Mutants of a nanobody modelled against a DUF2188 domain-containing protein

The target was a DUF2188 domain-containing protein from Ectothiorhodospiraceae.

Target sequence: MQARRRPFPCPVIELVQHRMGWEISYYDAHGHVKHLASAKSEPGALRVARQVAELYGYQGEVIIRSATGTYKIRI

Starting nanobody, numbered sequentially along the chain: QVQLVESGGGVVQAGGSLRLSCAASGSNVRIIVMAWYRQAPGNVRRLVAAINGRGTTTNYEDSVRGRFTISRDNAENTVSLQMNSLKPEDTAIYYCNVDWKRGPGGPLPDSWGQGTQVTVSS

Computed backbone of the complex, before any changes:
Amino acid sequence: MQARRRPFPCPVIELVQHRMGWEISYYDAHGHVKHLASAKSEPGALRVARQVAELYGYQGEVIIRSATGTYKIRI
Amino acid sequence: QVQLVESGGGVVQAGGSLRLSCAASGSNVRIIVMAWYRQAPGNVRRLVAAINGRGTTTNYEDSVRGRFTISRDNAENTVSLQMNSLKPEDTAIYYCNVDWKRGPGGPLPDSWGQGTQVTVSS
């Protein structure tokens, strides 16, 4: 069994800042990741996350992993 | 529990079109989300387009918006991806993904298709 990095209880939407922009991922109830999109900016990534939350009926906070730290926000 | 049958991949010249299709079947399941992902060599599998089963909500990767159209036939639980104005950058293995549930509440497991190759030549 491969070790997994599981940031928070699942399911969850996670936004991760990389040097080229933002990655938006959905972790399912089993902790398996599906990569949803990339965006160039945090506002763009949040827009995608809102669309994904509506698609899945997701009501929780999203996890933001930025260059300055990790936090949660309600979208 | 949910079986997927994919079709429609192939080789096409840039500027051309292809239509992918994926039929989902299963006993006592409700299909919640149907989607297409793609994976190019050396990259992770990423969402191309998704559609929910109950509403009109769709989501598209920015690079395909305006060129690709996801649609769903609810009577057949079939999702299609119309791909127009294809570019070499669209070359990838395309995977159907279906999120489904049995009964109210509980987890939202998914199923994946085998994948179909799309190759766009210059």

All structures and binding outcomes described here came from computation, and none was measured experimentally.

The first mutant was Asn52Val + Pro107Glu. In the nanobody's CDR2, Asn52 had rested against target Leu55, while Pro107 in CDR3 had grazed target Ala29. The mutant scored below the starting design, which remained the parent sequence. No reliable binding geometry was obtained, and the cost could not be divided between the two mutations.

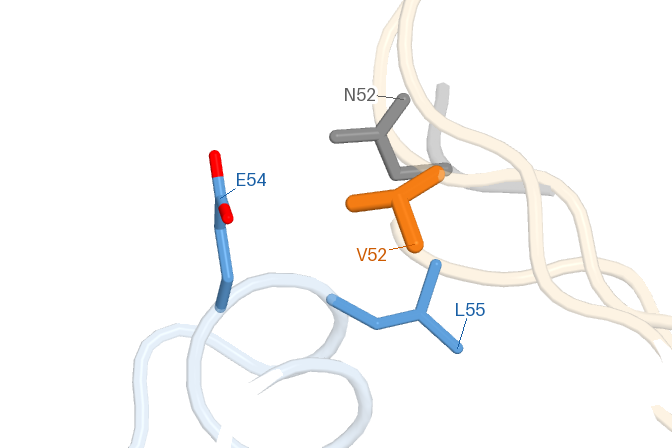
Asn52Val overlaid on the parent pose near target Glu54 and Leu55, with the old side chain in gray, the new one in orange and target residues in blue. Throughout, dashed lines are the polar contacts of just the one model drawn; the text counts only contacts that most of the models share.

Asn97Asp replaced a framework-adjacent CDR3 amide that had hydrogen-bonded to target Lys34. This mutant was a poorer predicted binder than the parent sequence, and its placement was uncertain. An acid might seem a natural partner for lysine, but nanobody Asp99 and Asp110 already paired with Lys34, so further charge may have been hard to accommodate.

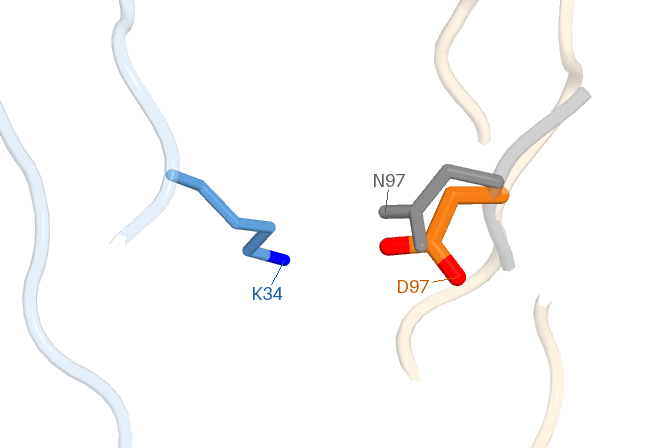
Asn97Asp overlaid on the parent pose, with target Lys34.

Gly53Arg + Pro109Glu introduced charges into CDR2 and CDR3 at positions that had made no consistent contact with the target. The pair was inferior to the parent sequence by the score and gave no dependable complex. Replacing glycine or proline can alter a loop's shape, but the contacts offered no explanation and neither mutation could be singled out.

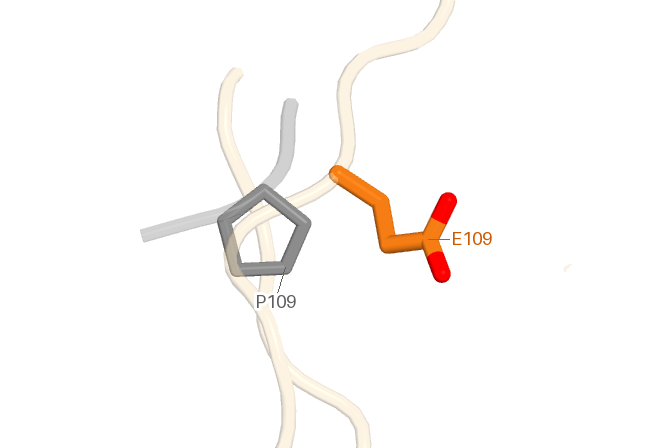
Pro109Glu, with no target residue near enough to be drawn.

Asn52Ile changed only the CDR2 asparagine that lay against target Leu55. It was expected to reduce affinity, and the model could not settle on a binding mode. Both valine and isoleucine had now appeared here in lower-scoring mutants, suggesting that a β-branched hydrophobic residue suited the loop less well than asparagine, despite the neighboring leucine.

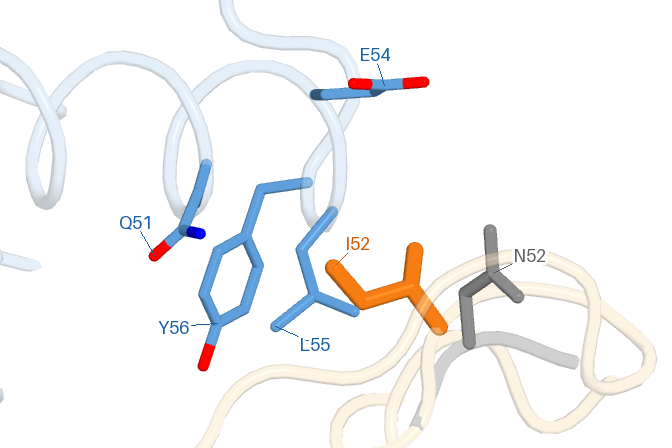
Asn52Ile overlaid on the parent pose, with target Gln51, Glu54, Leu55 and Tyr56.

In Thr57Pro, the mutated CDR2 threonine had lain against Glu54 and Leu55 of the target helix. The mutant scored below the parent sequence. Its contacts could not be assigned with confidence; proline lacks a backbone NH and restricts the main chain, which may have distorted this part of CDR2.

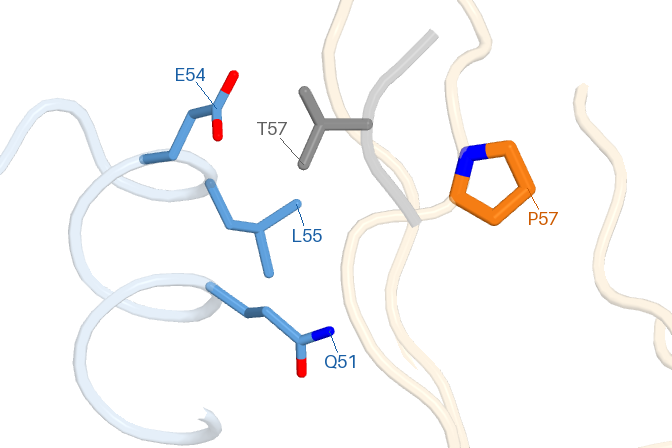
Thr57Pro overlaid on the parent pose, with target Gln51, Glu54 and Leu55.

Val33Phe enlarged a CDR1 residue that had nestled against target Leu55 and Tyr56. A weaker binder was expected from this substitution, and no well-defined complex emerged. Valine probably filled the available space already, leaving little room for an aromatic ring.

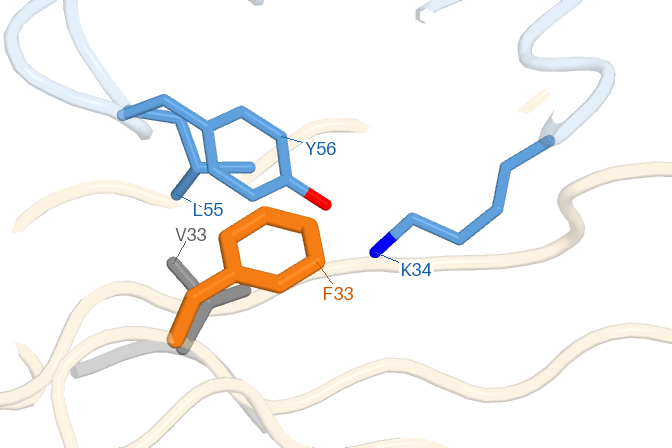
Val33Phe overlaid on the parent pose, with target Lys34, Leu55 and Tyr56.

Thr57Leu placed a larger aliphatic side chain where the nanobody's threonine had met target Glu54 and Leu55. The mutant was far superior by the score and became the parent sequence. Leu57 contacted Glu54 but no longer packed against Leu55, and nanobody Asn52 and Leu108 lost their respective contacts with target Leu55 and Tyr56. Leucine may have covered the nonpolar stem of Glu54 more effectively, although the contacts did not account for so large a gain.

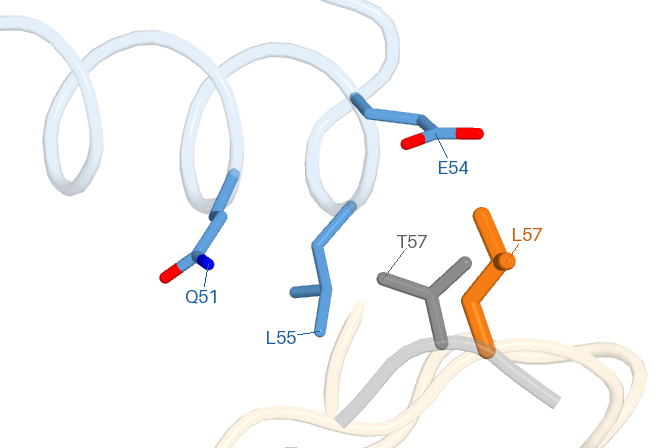
Thr57Leu with target Gln51, Glu54 and Leu55.

Asn59Asp added a negative charge to a CDR2 position that had only brushed target Gln51, Val52 and Leu55. This mutant scored far below the parent sequence and could not be positioned reliably. The shape of the side chain hardly changed, so the likely cost was that of shielding a carboxylate from water beside a largely nonpolar helix face.

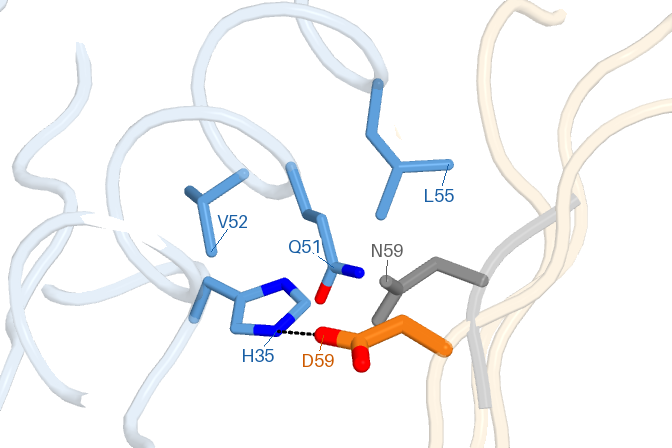
Asn59Asp with target His35, Gln51, Val52 and Leu55.

Ile32Arg + Gly106Ser combined mutations in CDR1 and CDR3. Ile32 had made marginal contact with target Tyr56, and Gly106 had no persistent partner. The mutant was a better predicted binder, and both mutations were carried forward. Arg32 still only skimmed Tyr56, and Ser106 remained without steady contact. Elsewhere, nanobody Leu57 gained packing against target Leu55, while target Lys34 lost its hydrogen bond to Asn97 and its salt bridge to Asp99. A small shift toward the helix may have helped, but neither mutation could be credited individually.

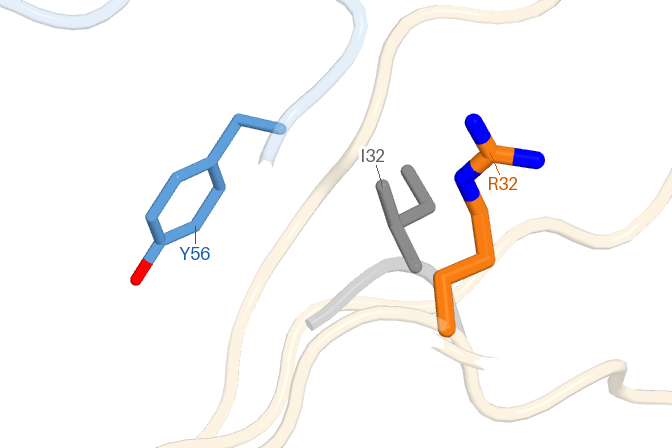
Ile32Arg with target Tyr56.

Asn97Arg altered the CDR3 asparagine that by then only lightly touched target Lys34. The mutation was expected to reduce affinity greatly, and it yielded no trustworthy pose. A long cation could have crowded and repelled the lysine. Since aspartate had also scored poorly, the position seemed to prefer a compact, neutral residue.

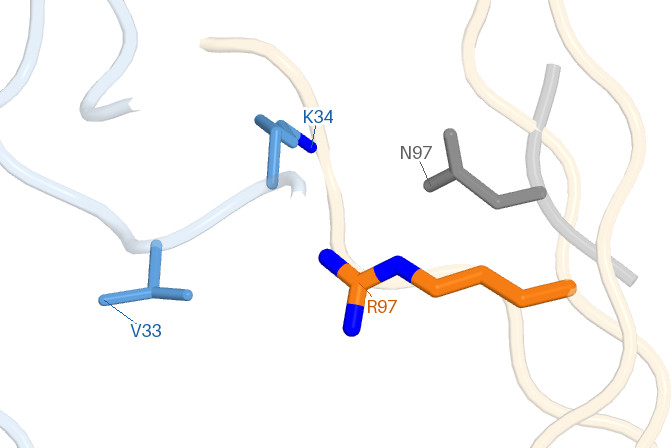
Asn97Arg with the target's Val33 and Lys34.

Leu57Phe + Asn59Thr changed two CDR2 residues facing the target helix. Leu57 had packed against target Glu54 and Leu55, and Asn59 had lain at the fringe of Gln51, Val52 and Leu55. By the score, the mutant was far inferior to the parent sequence. Phe57 kept the leucine's partners and also reached Gln51, Thr59 grazed Gln51 and Leu55, and nanobody framework Trp112 lost contact with target Lys34. The bulkier ring may have tilted the nanobody, though the loss of Asn59 could equally have been responsible.

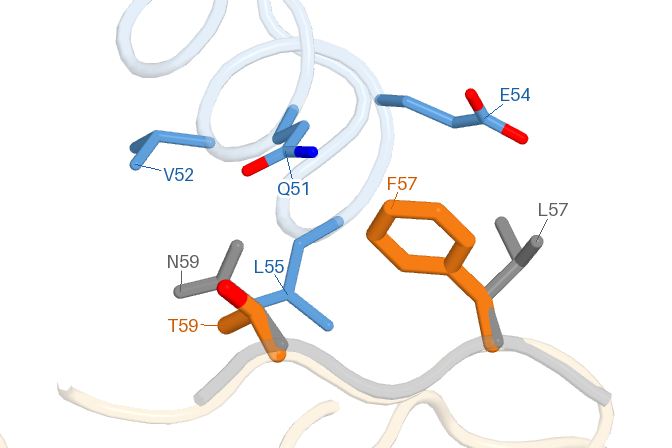
Leu57Phe + Asn59Thr with target Gln51, Val52, Glu54 and Leu55.

Ala35Phe put an aromatic ring at the end of CDR1, where alanine had been in faint contact with target Tyr56. The result was a much poorer predicted binder, with no convincing docked arrangement. The light contact of alanine apparently did not signal a cavity, and the ring probably collided with the target or with neighboring nanobody residues.

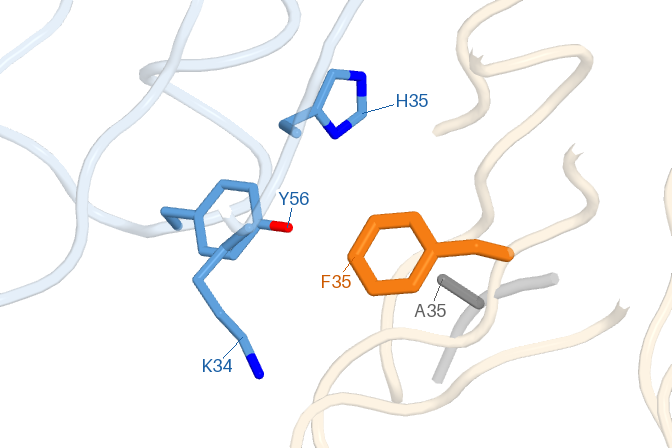
Ala35Phe with target Lys34, His35 and Tyr56.

Pro109Glu was next made on its own, replacing a CDR3 proline that had no lasting target contact. It scored above the parent sequence and was retained. Glu109 formed a hydrogen bond with His30 in a target loop, plausibly adding an anchor at the edge of the interface. This suggested that Gly53Arg had been the liability in the earlier pairing, although the parent sequence had changed in the meantime.

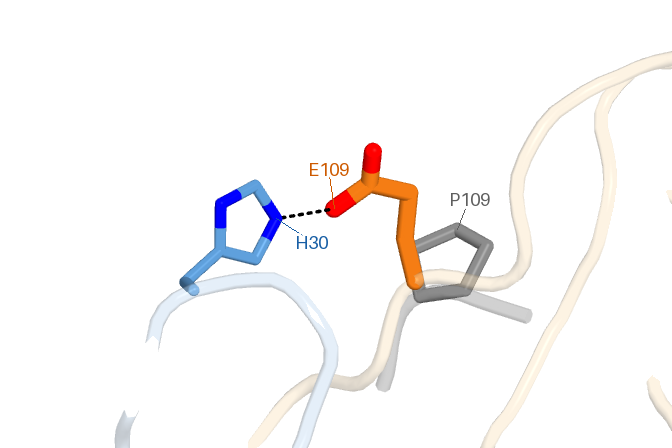
Pro109Glu with target His30.

Val33Met + Asp99Val altered two nanobody residues beside target Tyr56. Val33 in CDR1 had contacted both Leu55 and Tyr56, and Asp99 in CDR3 had rested against the tyrosine. The mutant was expected to be a much weaker binder than the parent sequence, and its orientation was unresolved. Methionine may have overfilled position 33, as proposed for phenylalanine, but removal of the acid near target Lys34 could also have contributed.

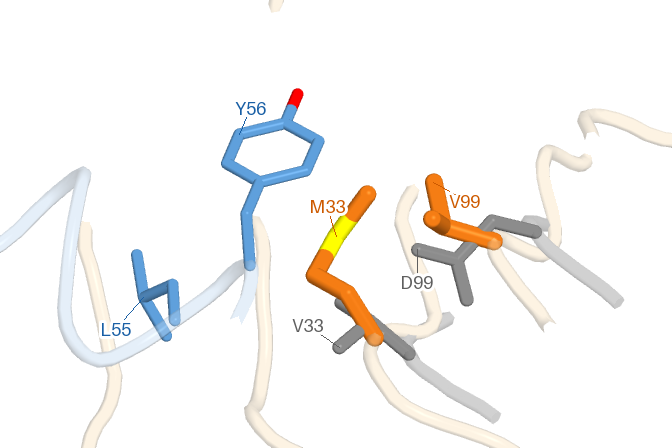
Val33Met + Asp99Val with target Leu55 and Tyr56.

Arg54Pro replaced a CDR2 arginine that had no regular partner on the target. The mutant fell far below the parent sequence in score, and no credible complex was modelled. Direct contacts did not explain this. Proline may have reshaped the turn that positioned nanobody Asn52 and Leu57.

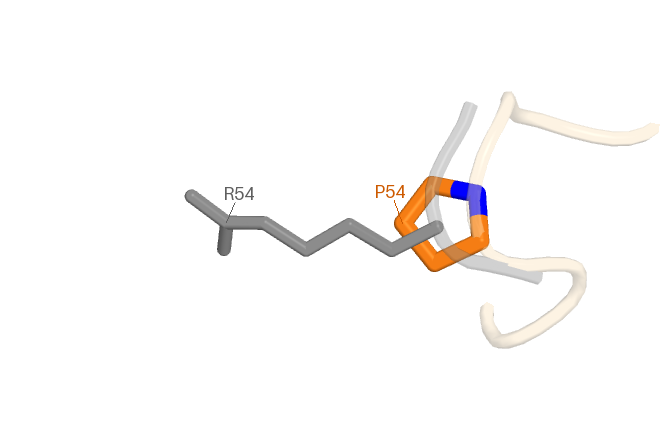
Arg54Pro, with no target residue within drawing range.

Arg32Lys exchanged one basic CDR1 residue for another. In the current parent sequence, Arg32 donated a hydrogen bond to the backbone of target Tyr56. The lysine mutant was inferior by the score and was not kept. Lys32 found no stable partner and nanobody Asn52 lost contact with target Leu55, although Asn97 and Asp99 regained their hydrogen bond and salt bridge to target Lys34. The reach and hydrogen-bonding geometry of arginine therefore seemed to matter more than positive charge alone.

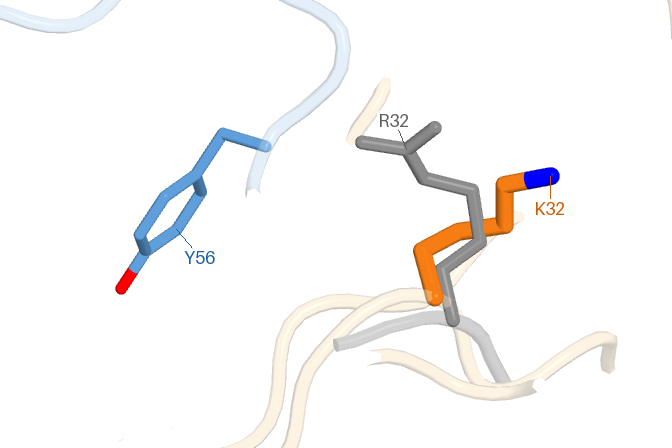
Arg32Lys with target Tyr56.

The best design overall was Ile32Arg + Thr57Leu + Gly106Ser + Pro109Glu. It scored far above the starting nanobody, and its interface was predicted with confidence.

Final sequence: QVQLVESGGGVVQAGGSLRLSCAASGSNVRIRVMAWYRQAPGNVRRLVAAINGRGTLTNYEDSVRGRFTISRDNAENTVSLQMNSLKPEDTAIYYCNVDWKRGPGSPLEDSWGQGTQVTVSS

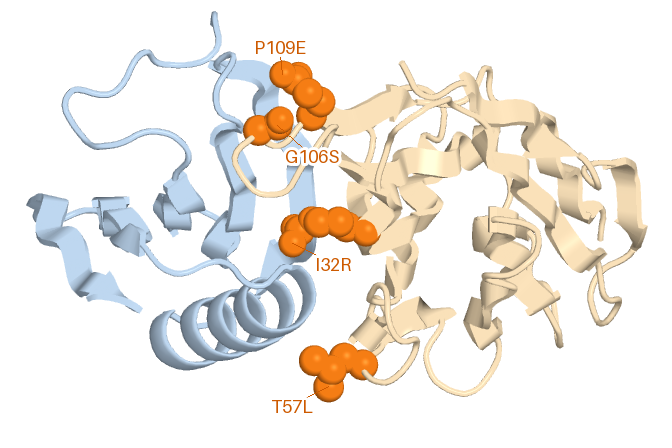
The whole final complex, with the target in pale blue, the nanobody in pale orange and side chains that differed from the start as orange spheres.

Overall, the predictions favored close, moderately sized contacts with the target helix at Glu54, Leu55 and Tyr56. On the nanobody, these came from Val33, Ala50, Asn52, Asp99 and Leu57, whose introduction gave the largest gain. Arginine was preferred over lysine at position 32, where it reached the target Tyr56 backbone, and glutamate over proline at position 109, where it bonded to target His30.

The target's strands were held mainly by residues that were never varied, so their importance was inferred from the models alone. Nanobody Leu47 made a backbone hydrogen bond with target His35 and packed against Leu36. Val44 and Arg46 also contacted His35, and Arg46 formed a salt bridge with target Glu23. Target Lys34 was flanked by the aromatic Tyr37 and Trp112 and paired with Asp110, despite that acid's proximity to target Asp28.

The predictions disfavored bulky residues at nanobody positions 33 and 35, isoleucine at 52, proline at 54 or 57, an acid at 59 and charge of either sign at 97. They favored a snug fit against the helix, with polar groups placed to reach specific partners, over simply adding bulk or contacts.